The target is a bacterial DUF6036 domain-containing protein.

Target sequence: MEHILRAAAAVTNEREFVVVGSQALLAAVPDLPEPLAQSMKLDLYSPSNPEAADLIDGTIGELSPFDGTFGYYAHGVGPETAVLPRDWRSRALVVENENTGGARGICPSPTDLALSKLAAGRDKDLRFVEAMVQLGLVSKGAMEALLCELEEEPRRLVRPRLDRMVESAPSRPFNP

Starting minibinder sequence: SERQEERLIAFLMFALENLRQLLEQAIRSGKGDKNSKKYRKRVQKILKKIAKVQRILDRVRRRRRQ

Modelled complex:
Amino acid sequence: MEHILRAAAAVTNEREFVVVGSQALLAAVPDLPEPLAQSMKLDLYSPSNPEAADLIDGTIGELSPFDGTFGYYAHGVGPETAVLPRDWRSRALVVENENTGGARGICPSPTDLALSKLAAGRDKDLRFVEAMVQLGLVSKGAMEALLCELEEEPRRLVRPRLDRMVESAPSRPFNP
Amino acid sequence: SERQEERLIAFLMFALENLRQLLEQAIRSGKGDKNSKKYRKRVQKILKKIAKVQRILDRVRRRRRQ
């Protein structure tokens, strides 16, 4: 994450990026368990310059010299790519340190990320959320509490997917 | 900002050359199995990326006109 944030800042001359997708979880869980640690790409956008997504993708994205050198890459996306609860920023985690070169990665909380994946609804997204629940990184109760922050259409998609989630033990988040 | 744009153009040209080399390698590797779905998907992905980088480069160059 940190290296990609530094590189994105260097190629775009932007300082702040919203991280969406599975790699955002690294902000809350730096040592991700194997089921959640499969992706080699960081999905991100610049909120102040969303048009930079193509530049990110073209310079440090898949098949770039950066990808060829390091074996991981950026995916420049638009802000519409991830459906997030309205107030997700108030719960977000910031990755900013010497390794980012002062670039800021704004990462959704585990609960907000889980809802975003339920809204996307692909099989891989649903399995990812199931793994988060099983590992105690998010609970059905925490996700239910934030449903009202979704627009009506994504909320309709998310509710049945959330209802089907199975918690194998009493639902007590480790405190997301 | 002019120096940043010059560096960006150089980087985009480097990325484009890298993609051309990847395309050549993919075509060379696929000579024995040109009909495989895997080969066709690899080539198409590289071609799409070339087109994207070229469009970005063209856009940046147009903005530099005097």

Nothing here rests on binding measurements: every structure and every effect is a prediction.

What do L8Y and I46Y together do to affinity for the target? The binder's Leu8, in helix 1, rests against the target's Leu55, while Ile46, in helix 2, only grazes the target's Leu63.

Result: They lower predicted affinity sharply, so the starting design remains the reference, the best design so far. The candidate cannot be placed reliably on the target. Either tyrosine may be too bulky for its position, but the pair does not tell us which.

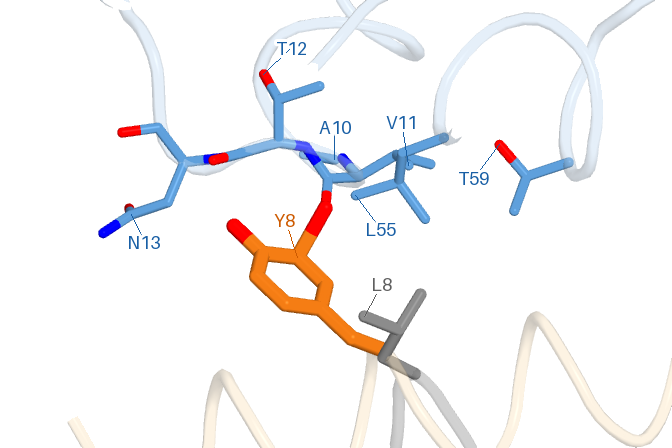
L8Y near the target's Leu55 and Thr59, with the old side chain in gray, the new one in orange and target residues in blue. The close-ups each come from a single predicted structure, whose polar contacts are dashed; the text goes by what most predictions agree on, which may be fewer bonds.

Could we order F11I, L12F, L47Q and R65A together without worrying about losing binding? In helix 1, Phe11 lies against the target's Thr59 and Leu12 brushes it. Leu47 and Arg65, in helix 2, make no consistent contact.

Result: No, predicted binding drops, and the reference stands. No dependable binding position emerges. Moving the aromatic ring along by a residue may spoil the fit over the target's Thr59, though any of the four substitutions could contribute.

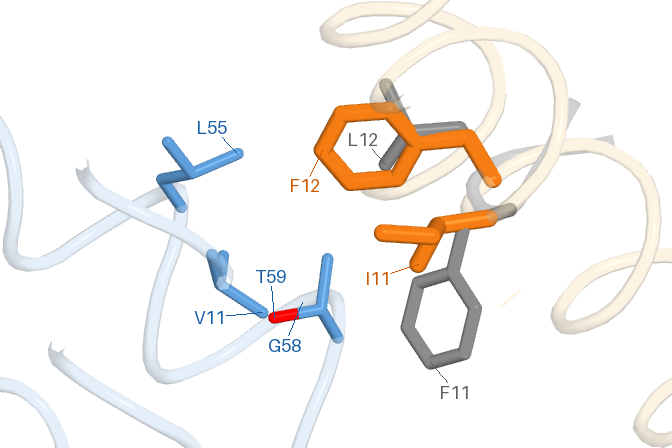
L12F and F11I beside the target's Leu55, Gly58 and Thr59.

Can N18Y be regarded as beneficial for engaging the target? Asn18, in helix 1, hydrogen-bonds to the backbone of the target's Leu63 and touches its Pro65.

Result: Yes, it is predicted to be beneficial, and this candidate becomes the reference. Tyr18 gives up the hydrogen bond but lies across the target's Leu63, Ser64 and Pro65. Aromatic rings pack well on proline, and the broader coverage of this loop probably outweighs the lost bond. The binder's Gln4 also gains a hydrogen bond to the target's Asn13.

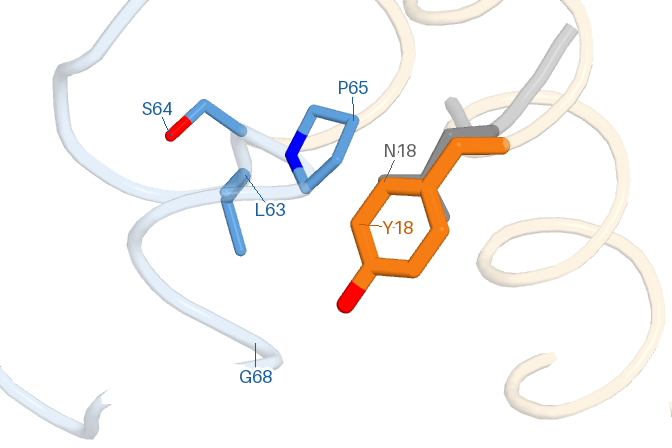
N18Y beside the target's Leu63, Ser64 and Pro65.

What happens to affinity with L12H and K37P? In the current reference, Leu12 sits against the target's Thr59, and Lys37, in helix 2, has no lasting contact.

Result: Predicted affinity falls, and neither substitution is kept. His12 only skims the target's Leu55, Gly58 and Thr59, and Pro37 stays off the interface. The binder's Lys49 loses its salt bridge to the target's Asp57, while Val53 and Ile56 lose their packing on the target's Gly58 and Leu55, respectively. Since all these losses lie in helix 2, distortion by the proline is a plausible, unproven cause.

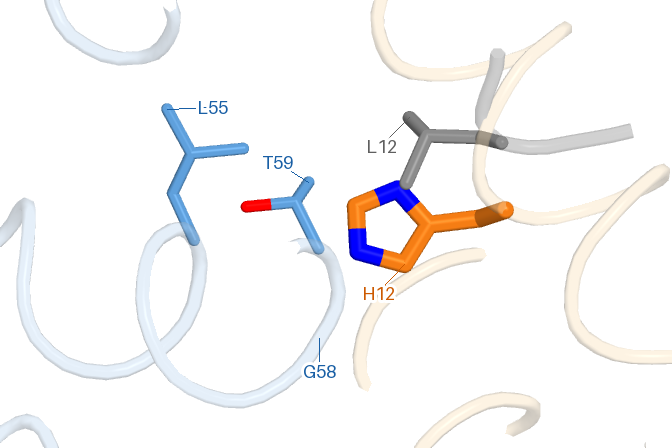
L12H near the target's Leu55, Gly58 and Thr59.

Could we make Y18Q without putting binding at risk? Tyr18 covers the target's loop from Leu63 to Pro65.

Result: No, binding is expected to drop, so the tyrosine stays. Gln18 reaches only the target's Pro65, and the binder's Leu22 loses its hold on the target's Leu63. Like the original asparagine, glutamine seems to offer this loop too little flat surface.

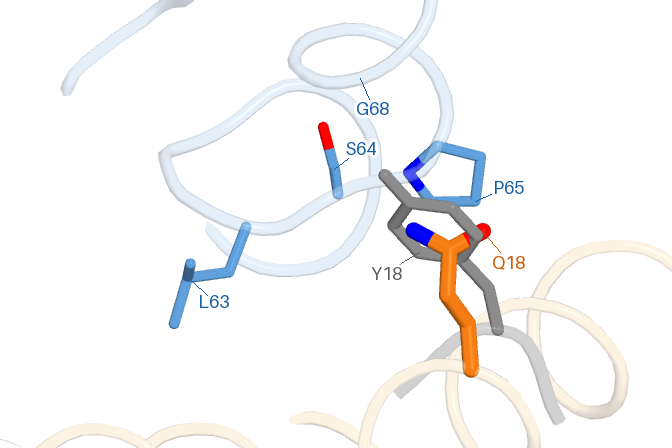
Y18Q beside the target's Leu63, Ser64 and Pro65.

Does G32K help the binder engage the target? Gly32 lies in the loop between the binder's helices and has no regular contact with the target.

Result: No, it is predicted to be essentially inconsequential, and the reference is unchanged. Lys32 finds no partner either, which probably explains why the added charge matters so little.

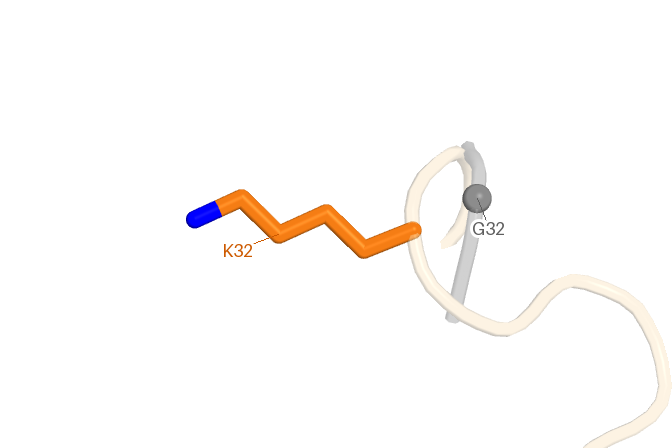
G32K, with no target residue close enough to be drawn.

How do Q4H and Q25E affect affinity? Both sit in helix 1, where Gln4 hydrogen-bonds to the target's Asn13 and Gln25 makes no sustained contact.

Result: They raise predicted affinity, and both enter the reference. His4 hydrogen-bonds to the backbone of the target's Val11 and packs against its Val11 and Asn13, while Glu25 remains unengaged. The gain comes even though the binder's Lys49 loses its salt bridge to the target's Asp57. A ring that can both bond and pack is an attractive explanation, but His4 is not tested alone.

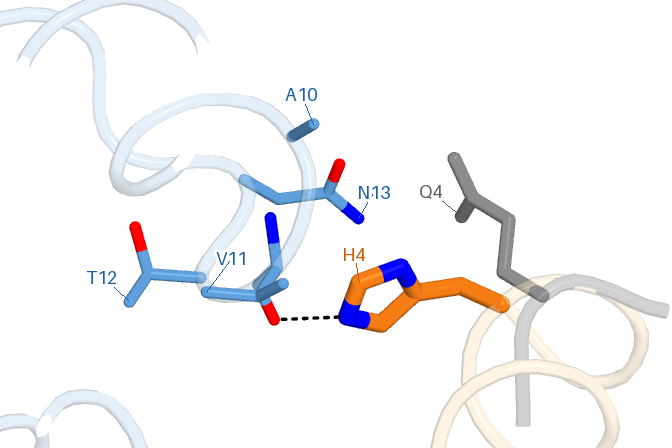
Q4H beside the target's Val11 and Asn13.

Could we order E5L, L12H, A15S and I56L together and expect to retain binding? In helix 1, Glu5 has no stable contact, Leu12 meets the target's Thr59 and Ala15 its Pro65. In helix 2, Ile56 rests on the target's Asp54 and Leu55.

Result: Yes, predicted binding improves, and all four are carried forward. Leu5 stays clear of the target, His12 lightly touches its Leu55 and Thr59, and Ser15 and Leu56 keep their predecessors' partners. The binder's Tyr18 no longer packs on the target's Leu63. These contacts do not explain the gain. Note that L12H has now appeared in both a weaker and a stronger candidate, so its own effect is unresolved.

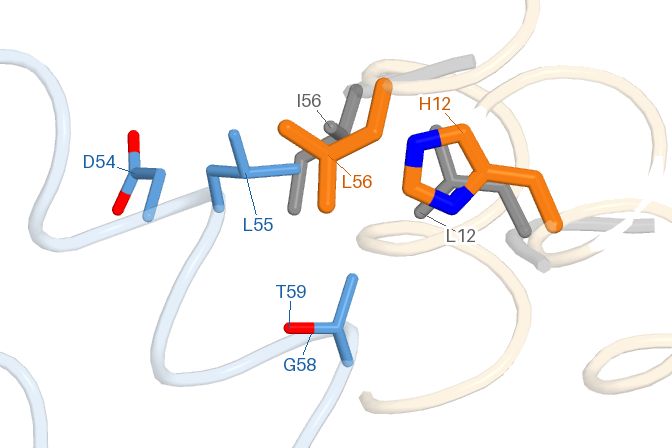
I56L and L12H near the target's Asp54, Leu55 and Thr59.

Can L8F with K49E be considered beneficial? Leu8 leans on the target's Leu55. Lys49, in helix 2, hydrogen-bonds to the backbone of the target's Asp57 and Glu62 and packs against its Gly58 and Leu63.

Result: No, the pair is predicted to be highly detrimental and is set aside. The candidate has no trustworthy placement. Glutamate cannot donate hydrogen bonds to backbone oxygens and would bring negative charge to an acidic patch. A ring at position 8 may add crowding.

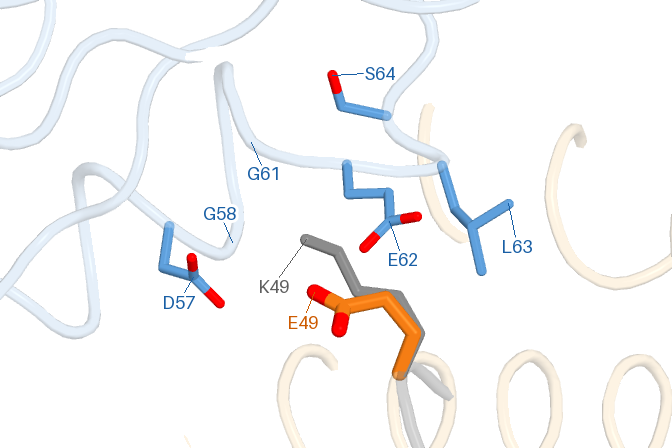
K49E near the target's Asp57 and Glu62, with the candidate overlaid on the reference pose.

What do Y18F and K49R do to affinity? Tyr18 now packs on the target's Ser64 and Pro65, and Lys49 bonds to the backbone of its Asp57 and Glu62.

Result: They lower predicted affinity, and the reference holds. Phe18 covers the target's Leu63, Ser64 and Pro65. Arg49 keeps the backbone bonds, forms a salt bridge with the target's Asp57 and packs on its Glu62 and Leu63. Nothing in these contacts accounts for the decline, and we cannot assign it to either substitution.

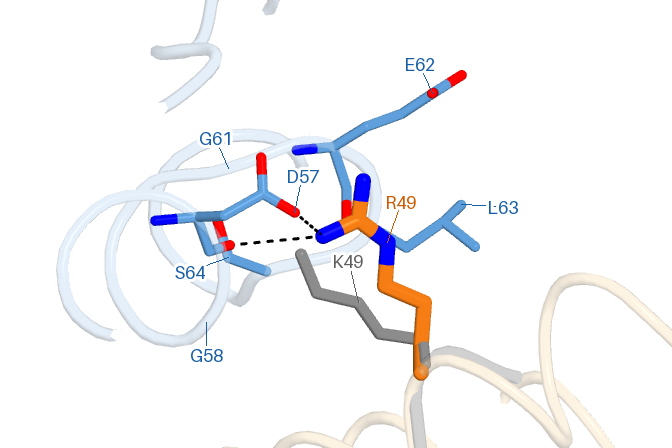
K49R among the target's Asp57, Gly58, Glu62 and Leu63.

Is it safe for binding to order Y18F with K52W? Tyr18 lies on the target's Ser64 and Pro65, while Lys52, in helix 2, forms salt bridges with its Asp54 and Asp57.

Result: No, computed binding drops steeply, and the candidate is discarded. Phe18 again spans the target's loop, but Trp52 merely packs on the target's Asp54. The binder's Leu56 loses contact with the target's Leu55, although Arg59 gains a salt bridge to the target's Asp54. A bulky, largely nonpolar ring probably suits these aspartates poorly, though Phe18 may share the blame.

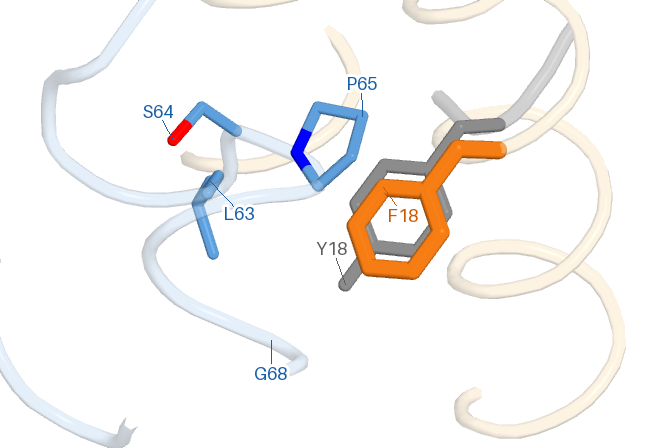
Y18F beside the target's Leu63, Ser64 and Pro65.

Would I46Y with K52E benefit engagement of the target? Ile46 is at the fringe of the target's Leu63, and Lys52 pairs with its Asp54 and Asp57.

Result: No, the modelled effect is severely detrimental, and we keep the reference. No convincing complex forms. Repulsion between Glu52 and the target's aspartates is a reasonable suspicion, but the tyrosine confounds that reading.

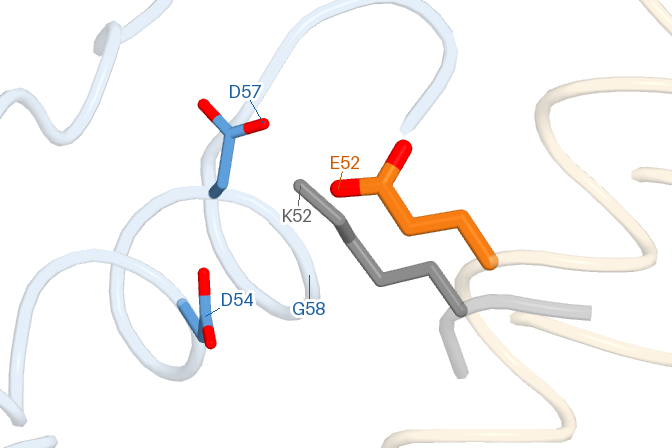
K52E near the target's Asp54, Asp57 and Gly58.

What does I46Y alone do to affinity? The isoleucine makes only glancing contact with the target's Leu63.

Result: It lowers predicted affinity greatly, so Ile46 stays. Tyr46 does pack on the target's Leu63, but the binder's Leu56, farther along the helix, comes away from the target's Leu55. Perhaps the larger side chain levers helix 2 out of position. This substitution could by itself account for both earlier candidates that contain it.

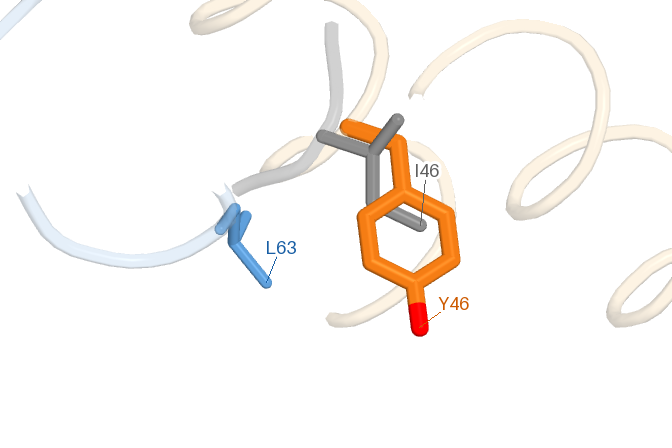
I46Y beside the target's Leu63.

Could we order K49N without fear of losing binding? Lys49 reaches the backbone of the target's Asp57 and Glu62 and lies along its Gly58 and Leu63.

Result: No, a large loss is predicted, and Lys49 is retained. The binder shifts, with Asn49 touching the target's Asp54 and bonding to its backbone. The binder's Lys38 takes over from Lys45 at the target's Glu62 and Leu63, and Ser15 leaves the target's Pro65. Short, neutral asparagine apparently cannot hold the alignment that lysine supports.

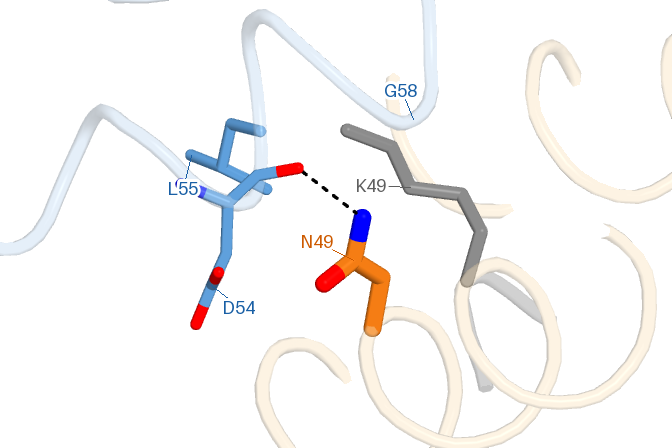
K49N near the target's Asp54, Leu55 and Gly58, with the reference binder overlaid on the candidate's pose.

Can Y18L, L22F, R42N and K49E together be regarded as beneficial? Tyr18 rests on the target's Ser64 and Pro65. Leu22, in helix 1, and Arg42, in helix 2, both brush its Leu63, and Lys49 bonds to the backbone of its Asp57 and Glu62.

Result: No, they are predicted to be very detrimental, and none is adopted. The candidate's position is too uncertain to read contacts from. Glu49 is again a suspect, as is the missing ring at position 18, but their effects cannot be separated.

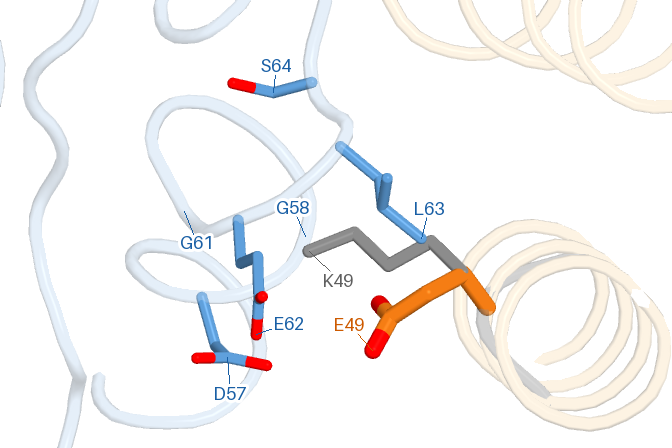
K49E near the target's Asp57, Glu62 and Leu63, with the candidate superposed on the reference pose.

How does K45Y change affinity? Lys45, in helix 2, forms a salt bridge with the target's Glu62 and packs against that residue and its neighbor Leu63.

Result: It reduces predicted affinity markedly, leaving the reference in place. Tyr45 instead touches and hydrogen-bonds to the target's Asp57. The binder's Tyr18 regains the target's Leu63, but His4 loses its packing on the target's Val11, Ser15 leaves the target's Pro65, and Lys49 loses its bond to the target's Asp57 backbone. The original charge pair probably helps align the whole interface.

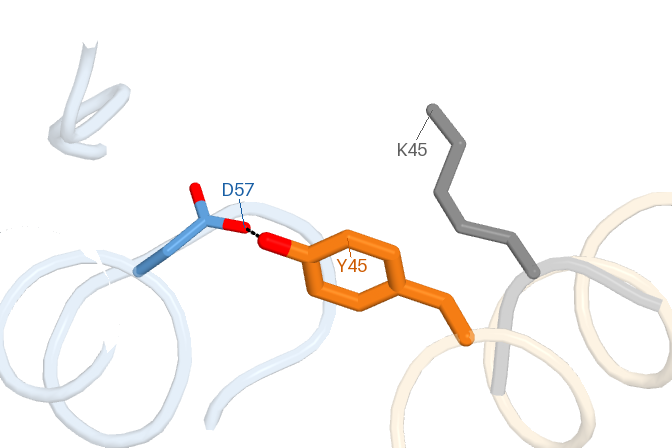
K45Y beside the target's Asp57, with the reference binder superposed on the candidate's pose.

Could we order K52Q with V60T without worrying about losing binding? Lys52 makes salt bridges to the target's Asp54 and Asp57, and Val60, late in helix 2, has no persistent contact.

Result: Yes, binding is predicted to improve, and this candidate becomes the reference. Gln52 hydrogen-bonds to both aspartates and packs on the target's Gly58, while Thr60 stays unengaged. The binder's Leu56 also reaches the target's Gly58, and Arg59 forms a salt bridge with the target's Asp54. Position 52 may therefore need a flexible hydrogen-bond donor more than a positive charge, although Thr60 could contribute.

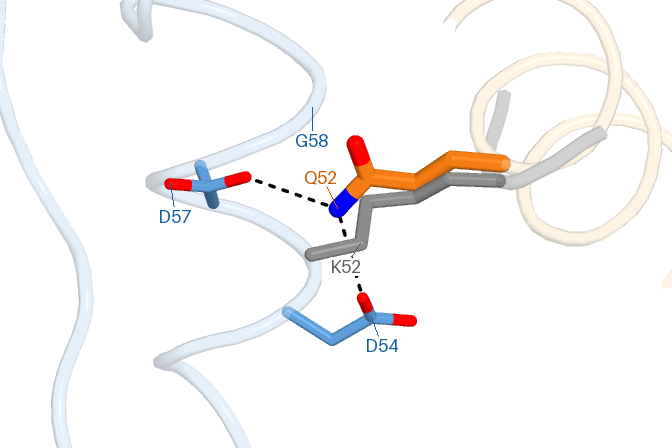
K52Q beside the target's Asp54, Asp57 and Gly58.

That reference is the best design overall, with a confidently modelled interface and predicted binding far better than the starting design's. It carries Q4H, E5L, L12H, A15S, N18Y, Q25E, K52Q, I56L and V60T.

Final sequence: SERHLERLIAFHMFSLEYLRQLLEEAIRSGKGDKNSKKYRKRVQKILKKIAQVQRLLDRTRRRRRQ

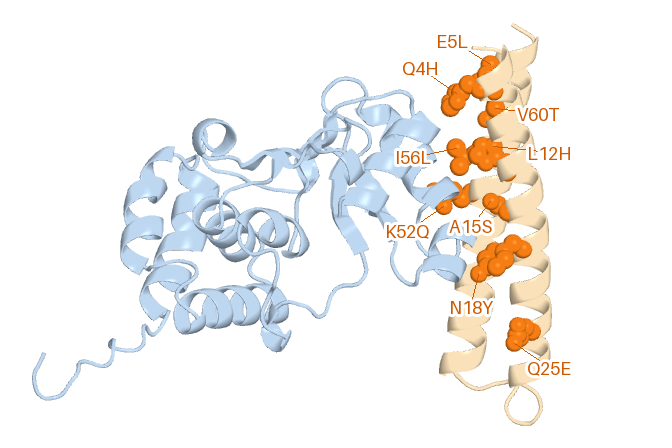
The final complex, with the target in pale blue, the binder in pale orange and the side chains that differ from the start as orange spheres.

So what does this target want from a binder? Along helix 1, the predictions favor broad packing. Leu8 sits on the target's Leu55, Phe11 on its Thr59 and Leu19 on its Leu63, while Phe14, Ser15 and Tyr18 gather around its Pro65. The clearest evidence is at position 18, where tyrosine outperforms both asparagine and glutamine. At position 4, histidine supplies packing and a backbone hydrogen bond at the target's Val11.

Along helix 2, they favor long hydrogen-bond donors facing the target's acidic patch: Lys45 for its Glu62, Lys49 for its Asp57 and the nearby backbone, Gln52 for both aspartates, and Arg59 for its Asp54. Leu56 adds nonpolar packing on the target's Leu55 and Gly58.

The predictions argue most directly against tyrosine at binder positions 45 and 46 and asparagine at 49. On evidence from combined substitutions only, they also discourage glutamate at 49 or 52, tryptophan at 52, aromatic rings at 8 and proline within helix 2. Even the conservative pairing of Phe18 with Arg49 fares worse, so the favored design keeps tyrosine and lysine there.